# Nanobody substitutions against a class GN sortase

An arginine on a strand of the target, a class GN sortase from Gammaproteobacteria, meets the starting nanobody with its backbone, its long side chain and its positive charge. All structures and outcomes here are computed predictions, untested by experiment.

Target sequence: MKKPLRENRKPRLWGGMILGIAMGVAAWQFSQGQEVYIQAWLAHGLLHTAWVRTQASGHHVKPWPGANTWPLARLSVPHLNVDQIVLARAGEGMSAFALGHSDSSVLPGELGNSVLNAPHRDTFFSFLKRLKEGDTLVLESLGSGRWHYQVSLVRVVYRTETYWVQPSLNRRLTLVSCYPCTEGEDGRRFIVIAEEIERMA

Starting nanobody: QVQLQESGGGLVQPGGSLRLSCAASGFPFDDYYLSWVRQAPGEGREWVSTINWDGSQKYYADSVKGRFTIARDNVKNTLYLLMDSLKSDDTAVYYCARLVVGRPGAGYWGQGTQVTVSS

Numbering runs sequentially along each chain and follows no antibody scheme. That arginine, target Arg146, lies against binder Asp31 and Trp53. In CDR1, Asp31 forms salt bridges with it and with target Arg199, while Tyr33 hydrogen bonds to target Arg74 and Glu140. In CDR3, Val101 nestles among target Thr54, Gly58, His59 and Leu142. Every substitution is made in the incumbent, the best binder design so far.

## Trial 1: Y33I+Q57E

Y33I+Q57E is predicted to favor complex formation. Ile33 keeps the tyrosine's contact with target Gln55 and its backbone hydrogen bond to Ser144, but gives up the bonds to Arg74 and Glu140. In CDR2, Gln57 only grazes target Arg74, and Glu57 has no lasting partner. These contacts do not explain the gain. The variant becomes the incumbent.

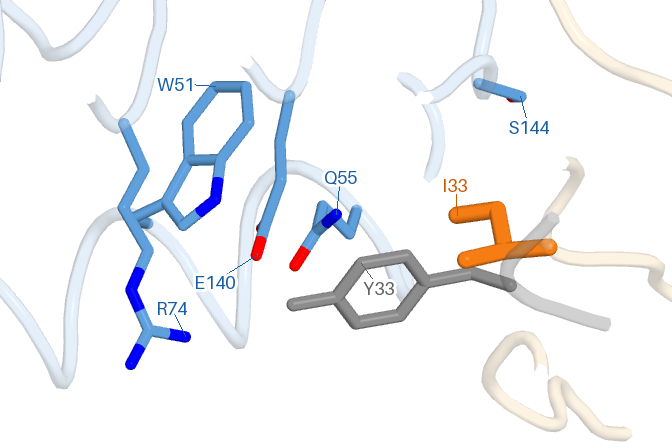
Y33I, with the old side chain gray, the new one orange, and target residues including Gln55, Arg74, Glu140 and Ser144 blue. In every panel, a dashed line is a polar contact in that particular model; a bond that most other predictions lack is treated as absent in the text.

## Trial 2: I33P+R98Y

Mutant: I33P+R98Y; predicted classification: strongly affinity-reducing. No reliable binding geometry emerges. Proline lacks an amide hydrogen and restricts the backbone, so it may disrupt the pairing of Ile33 with target Ser144. The loss of CDR3 Arg98, which brushes target Gly143 and Ser144, may also contribute.

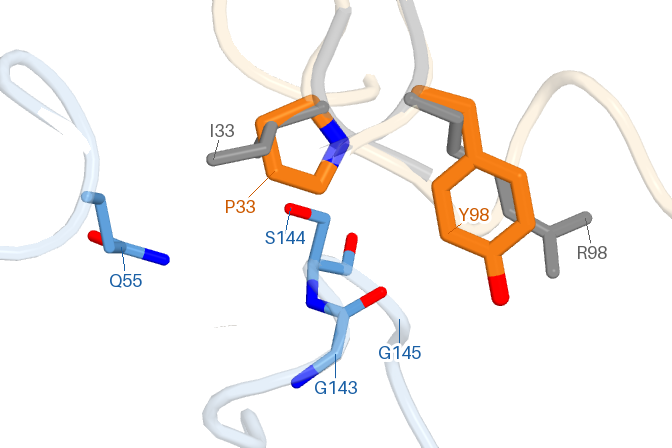
I33P+R98Y overlaid on the incumbent's pose, near target Gln55, Gly143 and Ser144.

## Trial 3: D31W+Y59V+V101H

Owing to D31W+Y59V+V101H, the modelled complex weakens greatly, and the binder cannot be placed with confidence. Tryptophan cannot reproduce the salt bridges from Asp31 to target Arg146 and Arg199. Valine shortens the CDR2 side chain that reaches target Val52, and histidine brings a polar ring to the Val101 site. Their effects cannot be separated.

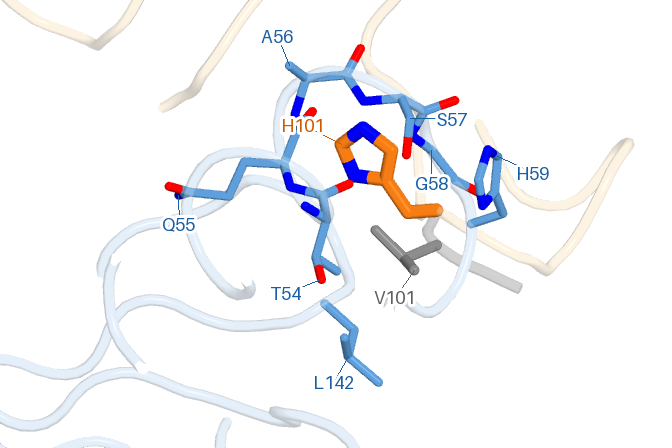
V101H overlaid on the incumbent's pose, near target Thr54, Gly58, His59 and Leu142.

## Trial 4: W53R+G102N

W53R+G102N is expected to disfavor complex formation. Like the tryptophan, Arg53 lies against target Glu140 and Arg146, and it adds a salt bridge to Glu140 and hydrogen bonds to Gln55 and the Ser144 backbone. Asn102 retains the glycine's backbone bond to target Gly58 and also bonds to His60. Repulsion between Arg53 and target Arg146, or lost glycine flexibility, may outweigh these additions.

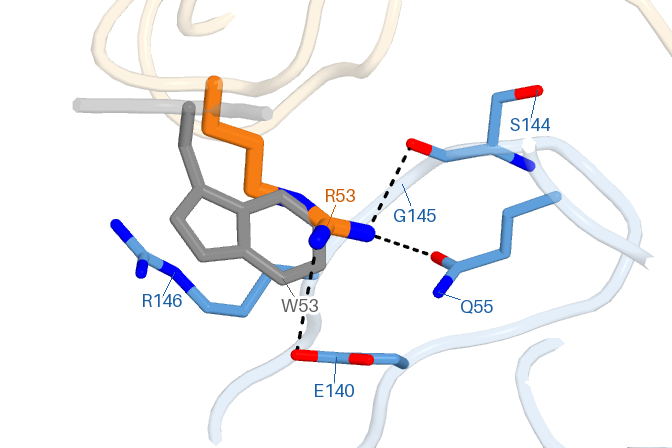
W53R beside target Gln55, Glu140, Ser144 and Arg146.

## Trial 5: I33S+W53Y

Mutant: I33S+W53Y; predicted classification: strongly affinity-reducing. Both side chains shrink, position 33 beside target Gln55 and Ser144, and position 53 beside target Glu140 and Arg146. Less surface may be buried, but the pose is too uncertain to show new contacts.

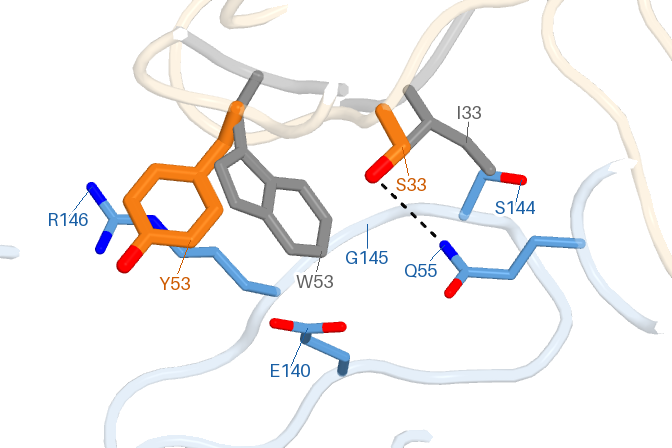
I33S+W53Y with target Gln55, Glu140, Ser144 and Arg146.

## Trial 6: Y32R+V101L

Owing to Y32R+V101L, the complex is predicted to weaken sharply, with no dependable pose. Arginine replaces a ring resting on target Ser144 and Gly145 and brings positive charge toward Arg146. Leucine is hydrophobic like valine, but its longer shape may fit poorly between target Thr54 and Leu142. Either could be responsible.

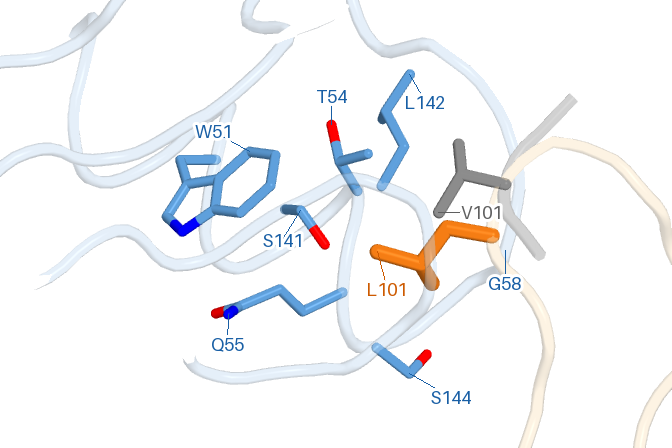
V101L among target Thr54, Gln55, Gly58 and Leu142.

## Trial 7: W53Y+K58T+V101R

W53Y+K58T+V101R likely disfavors complex formation, according to the prediction. Tyr53 preserves the contacts with target Glu140 and Arg146, and binder position 58 has no steady partner before or after. Arg101 reaches the target Gln55 backbone but loses valine's backbone bond to Leu142 and its contacts with Thr54, His59 and His60. Those losses are a plausible cause, despite a new hydrogen bond from binder Asp31 to target His148.

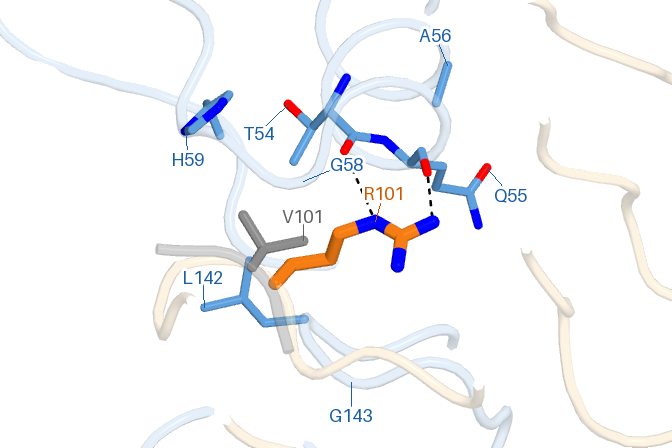
V101R near target Thr54, Gln55, Gly58 and Leu142.

## Trial 8: W53K+G102N

Mutant: W53K+G102N; predicted classification: strongly affinity-reducing. The binder finds no trustworthy placement. This variant differs from that of trial 4 only in having lysine at position 53, so lysine appears less tolerated than arginine. Both put positive charge where tryptophan meets target Arg146, and lysine also lacks a flat group that might partly stand in for the ring.

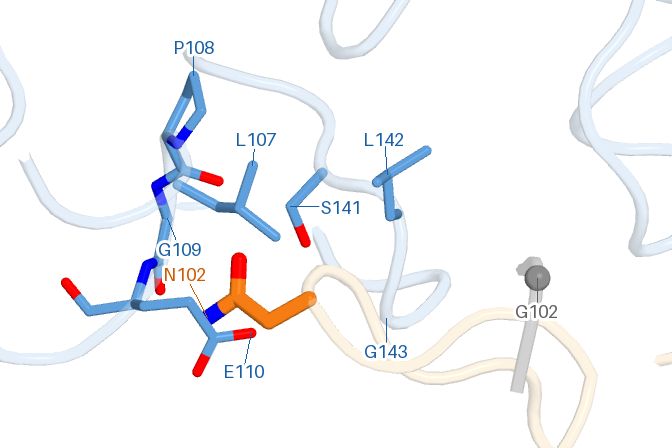
G102N overlaid on the incumbent's pose, near target Glu110, Leu142 and Gly143.

## Trial 9: Y32F+W53Y

Owing to Y32F+W53Y, the modelled complex strengthens. Phe32, lacking the hydroxyl, stays on target Ser144 and Gly145 and also reaches Trp147. Tyr53 keeps a ring against target Glu140 and Arg146 while adding a hydrogen bond to Gln55. Binder Asp31 gains a bond to target His148. Neither substitution is tested alone, and both pass into the new incumbent.

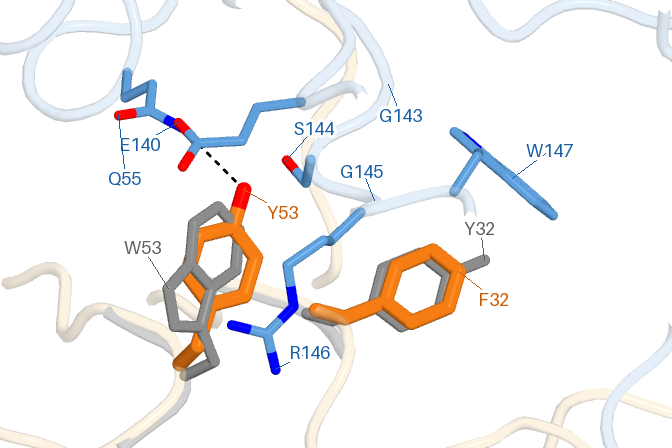
Y32F+W53Y with target Gln55, Glu140, Arg146 and Trp147.

## Trial 10: D30F+D31K+Y53H

D30F+D31K+Y53H is predicted to disfavor complex formation strongly, leaving the pose unresolved. CDR1 loses the carboxylates that pair with target Arg146 and Arg199, and Lys31 reverses the charge facing them. Electrostatic mismatch is a reasonable inference, although His53 also replaces the tyrosine bonded to target Gln55.

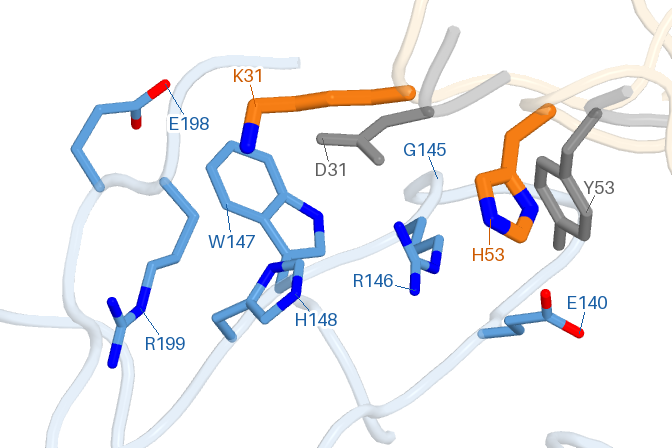
D31K+Y53H near target Glu140, Arg146, His148 and Arg199.

## Trial 11: I33W+Y53W+V101H

Mutant: I33W+Y53W+V101H; predicted classification: strongly affinity-reducing. Trp33 adds a hydrogen bond to target Glu140, and His101 trades contacts with target His59 and His60 for bonds to Thr54, Gln55 and Gly58. Meanwhile, binder position 53 loses its bond to target Gln55, and binder Asp31 and Phe32 lose target His148 and Trp147, respectively. The larger rings may crowd this pose, though the contacts do not clearly explain so large a drop.

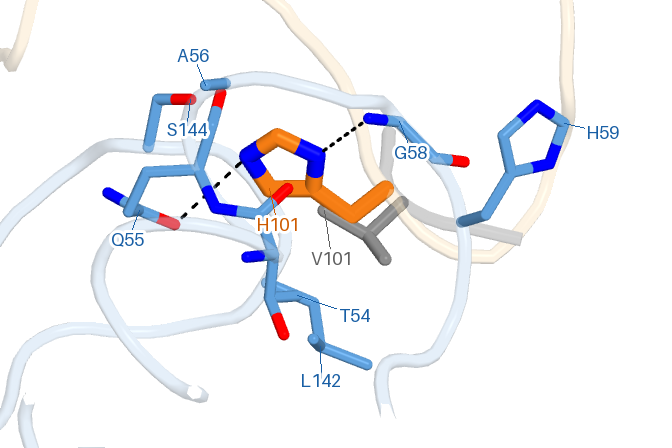
V101H among target Thr54, Gln55, Gly58 and Leu142.

## Trial 12: D30Y+Y53I+Y59W

Owing to D30Y+Y53I+Y59W, the complex is expected to weaken greatly, and its geometry is uncertain. Tyr30 cannot keep the salt bridge to target Arg199. Ile53 has neither a ring for target Arg146 nor a hydroxyl for Gln55, and Trp59 adds bulk where tyrosine meets the target helix at Val52 and Ala56. Any of these could contribute.

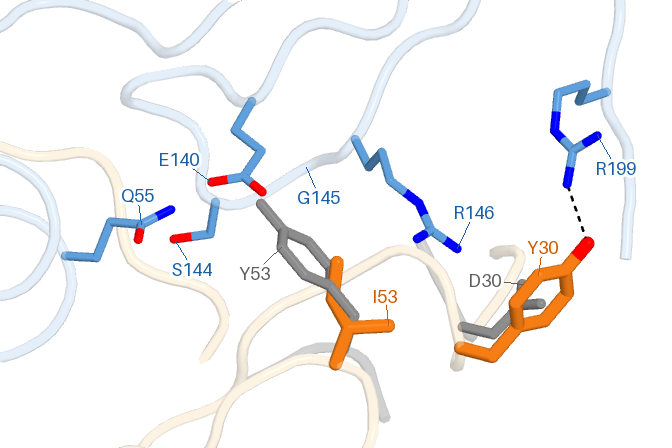
D30Y+Y53I with target Gln55, Glu140, Arg146 and Arg199.

## Trial 13: I33Y+V101H+G107F

I33Y+V101H+G107F is predicted to favor complex formation strongly, and the pose shifts. The restored Tyr33 hydrogen bonds to target Arg74 and Glu140, while its backbone bond to Ser144 disappears. His101 leaves the valine's niche to lie against target Gly143 and Ser144 and bond to Glu110. In CDR3, Phe107 meets target Ser57, where glycine has no steady contact.

Binder Glu57 now forms a salt bridge with target Arg74, albeit near the like charge of Asp83, and binder Leu99 reaches target Gly58. CDR1 gives up the Asp30 salt bridge and its contacts with target Trp147 and His148. V101H also appears in the setbacks of trials 3 and 11, so its value may depend on its companions and the pose. All three substitutions enter the incumbent.

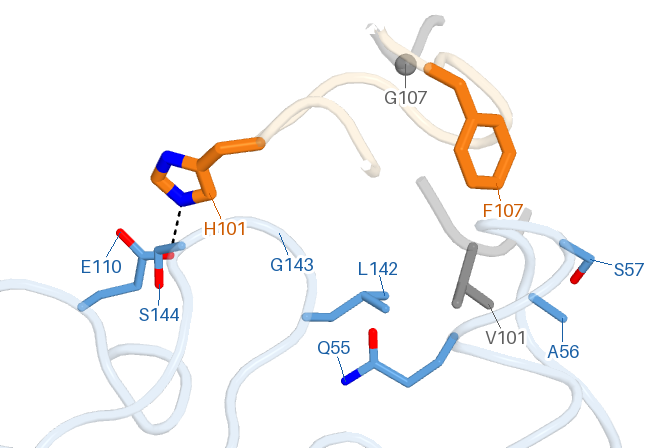
V101H+G107F, with the old binder overlaid on the new pose, near target Ser57, Glu110, Gly143 and Ser144.

## Trial 14: Y53W+E57Q+F107Y

Mutant: Y53W+E57Q+F107Y; predicted classification: strongly affinity-reducing. Gln57 reduces the salt bridge with target Arg74 to a hydrogen bond, and Tyr107 exchanges contact with target Ser57 for a bond to the Ala56 backbone. Binder Trp53 and Arg98 gain bonds to target Glu140 and the Gly143 backbone, respectively. The added hydrogen bonds may be poor compensation for lost charge pairing and ring contact.

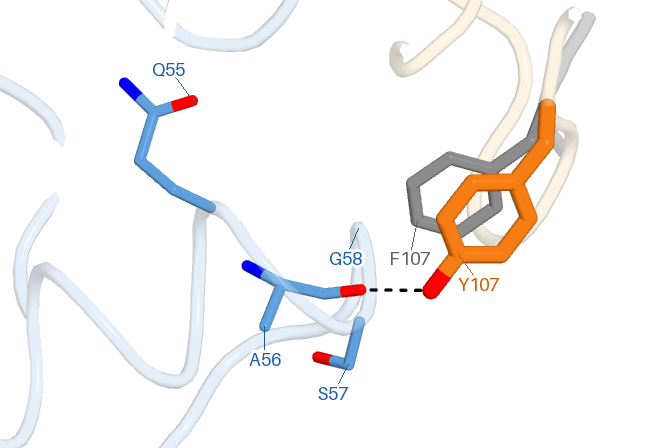
F107Y beside target Gln55, Ala56, Ser57 and Gly58.

## Trial 15: Y33W+E57Q

Owing to Y33W+E57Q, the computed complex weakens. Trp33 keeps the bond to target Glu140 and reaches Val52, but drops the bond to Arg74. Gln57 again offers that arginine only a neutral partner. Both substitutions loosen the hold on target Arg74, which may explain the decline.

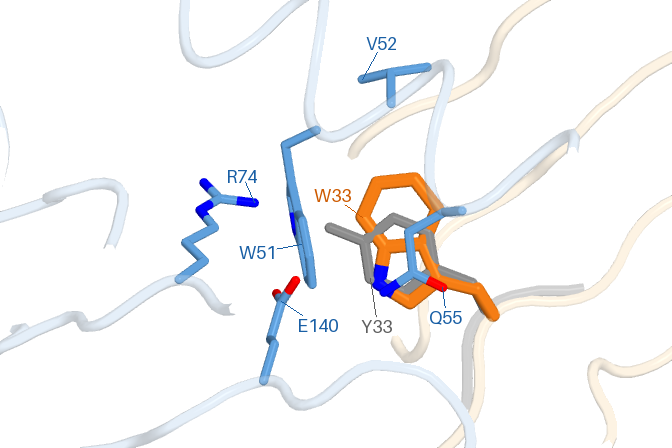
Y33W among target Val52, Gln55, Arg74 and Glu140.

## Trial 16: L99E+G105A

L99E+G105A is expected to disfavor complex formation strongly, and no credible pose results. Glu99 puts a charge where leucine touches target Gly58 and hydrophobic Leu142. Alanine may hinder the backbone geometry that lets binder Gly105 bond to target Gly58. The incumbent stands.

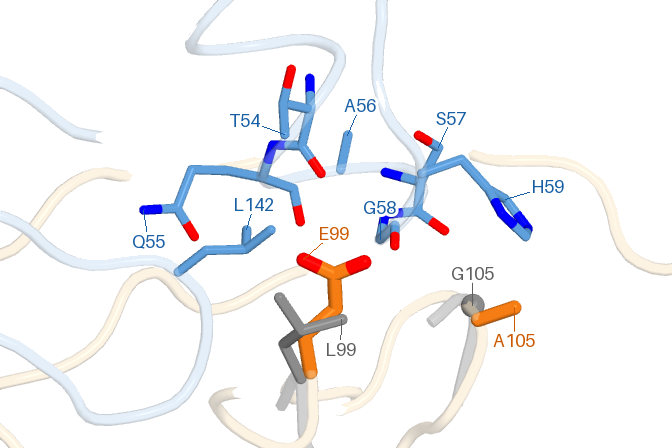
L99E+G105A overlaid on the incumbent's pose, near target Ser57, Gly58 and Leu142.

## The final design

The best design is that of trial 13, which carries Y32F+W53Y+Q57E+V101H+G107F relative to the start. It is predicted to bind far better than the starting nanobody, with a confidently modelled interface.

Final nanobody: QVQLQESGGGLVQPGGSLRLSCAASGFPFDDFYLSWVRQAPGEGREWVSTINYDGSEKYYADSVKGRFTIARDNVKNTLYLLMDSLKSDDTAVYYCARLVHGRPGAFYWGQGTQVTVSS

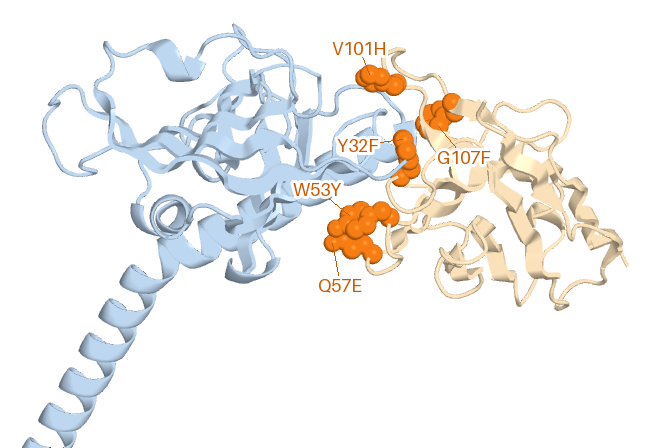
The whole final complex, with the target pale blue, the binder pale orange and side chains that differ from the start as orange spheres.

## What this target wants from a binder

The predictions favor acidic side chains opposite the target's arginines: binder Asp31 for Arg146 and Arg199, and binder Glu57 for Arg74. They also favor single aromatic rings nearby, with Phe32 over target Ser144 and Gly145, Tyr33 bonding to target Arg74 and Glu140, and Tyr53 against target Glu140 and Arg146. Binder Trp47, Tyr59 and Phe107 cover the target helix. In the preferred pose, CDR3 supplies hydrophobic Leu99 for target Leu142, polar His101 for target Glu110, and the Gly105 backbone for target Gly58.

The predictions disfavor variants with positive charge at binder positions 31, 32 or 53, tryptophan, proline or serine at 33, or glutamate at 99 together with alanine at 105. Because the substitutions come in groups, these preferences are inferences about combinations. Several poorer variants gain hydrogen bonds, so the predictions appear to reward matched charge and shape more than added polar contacts.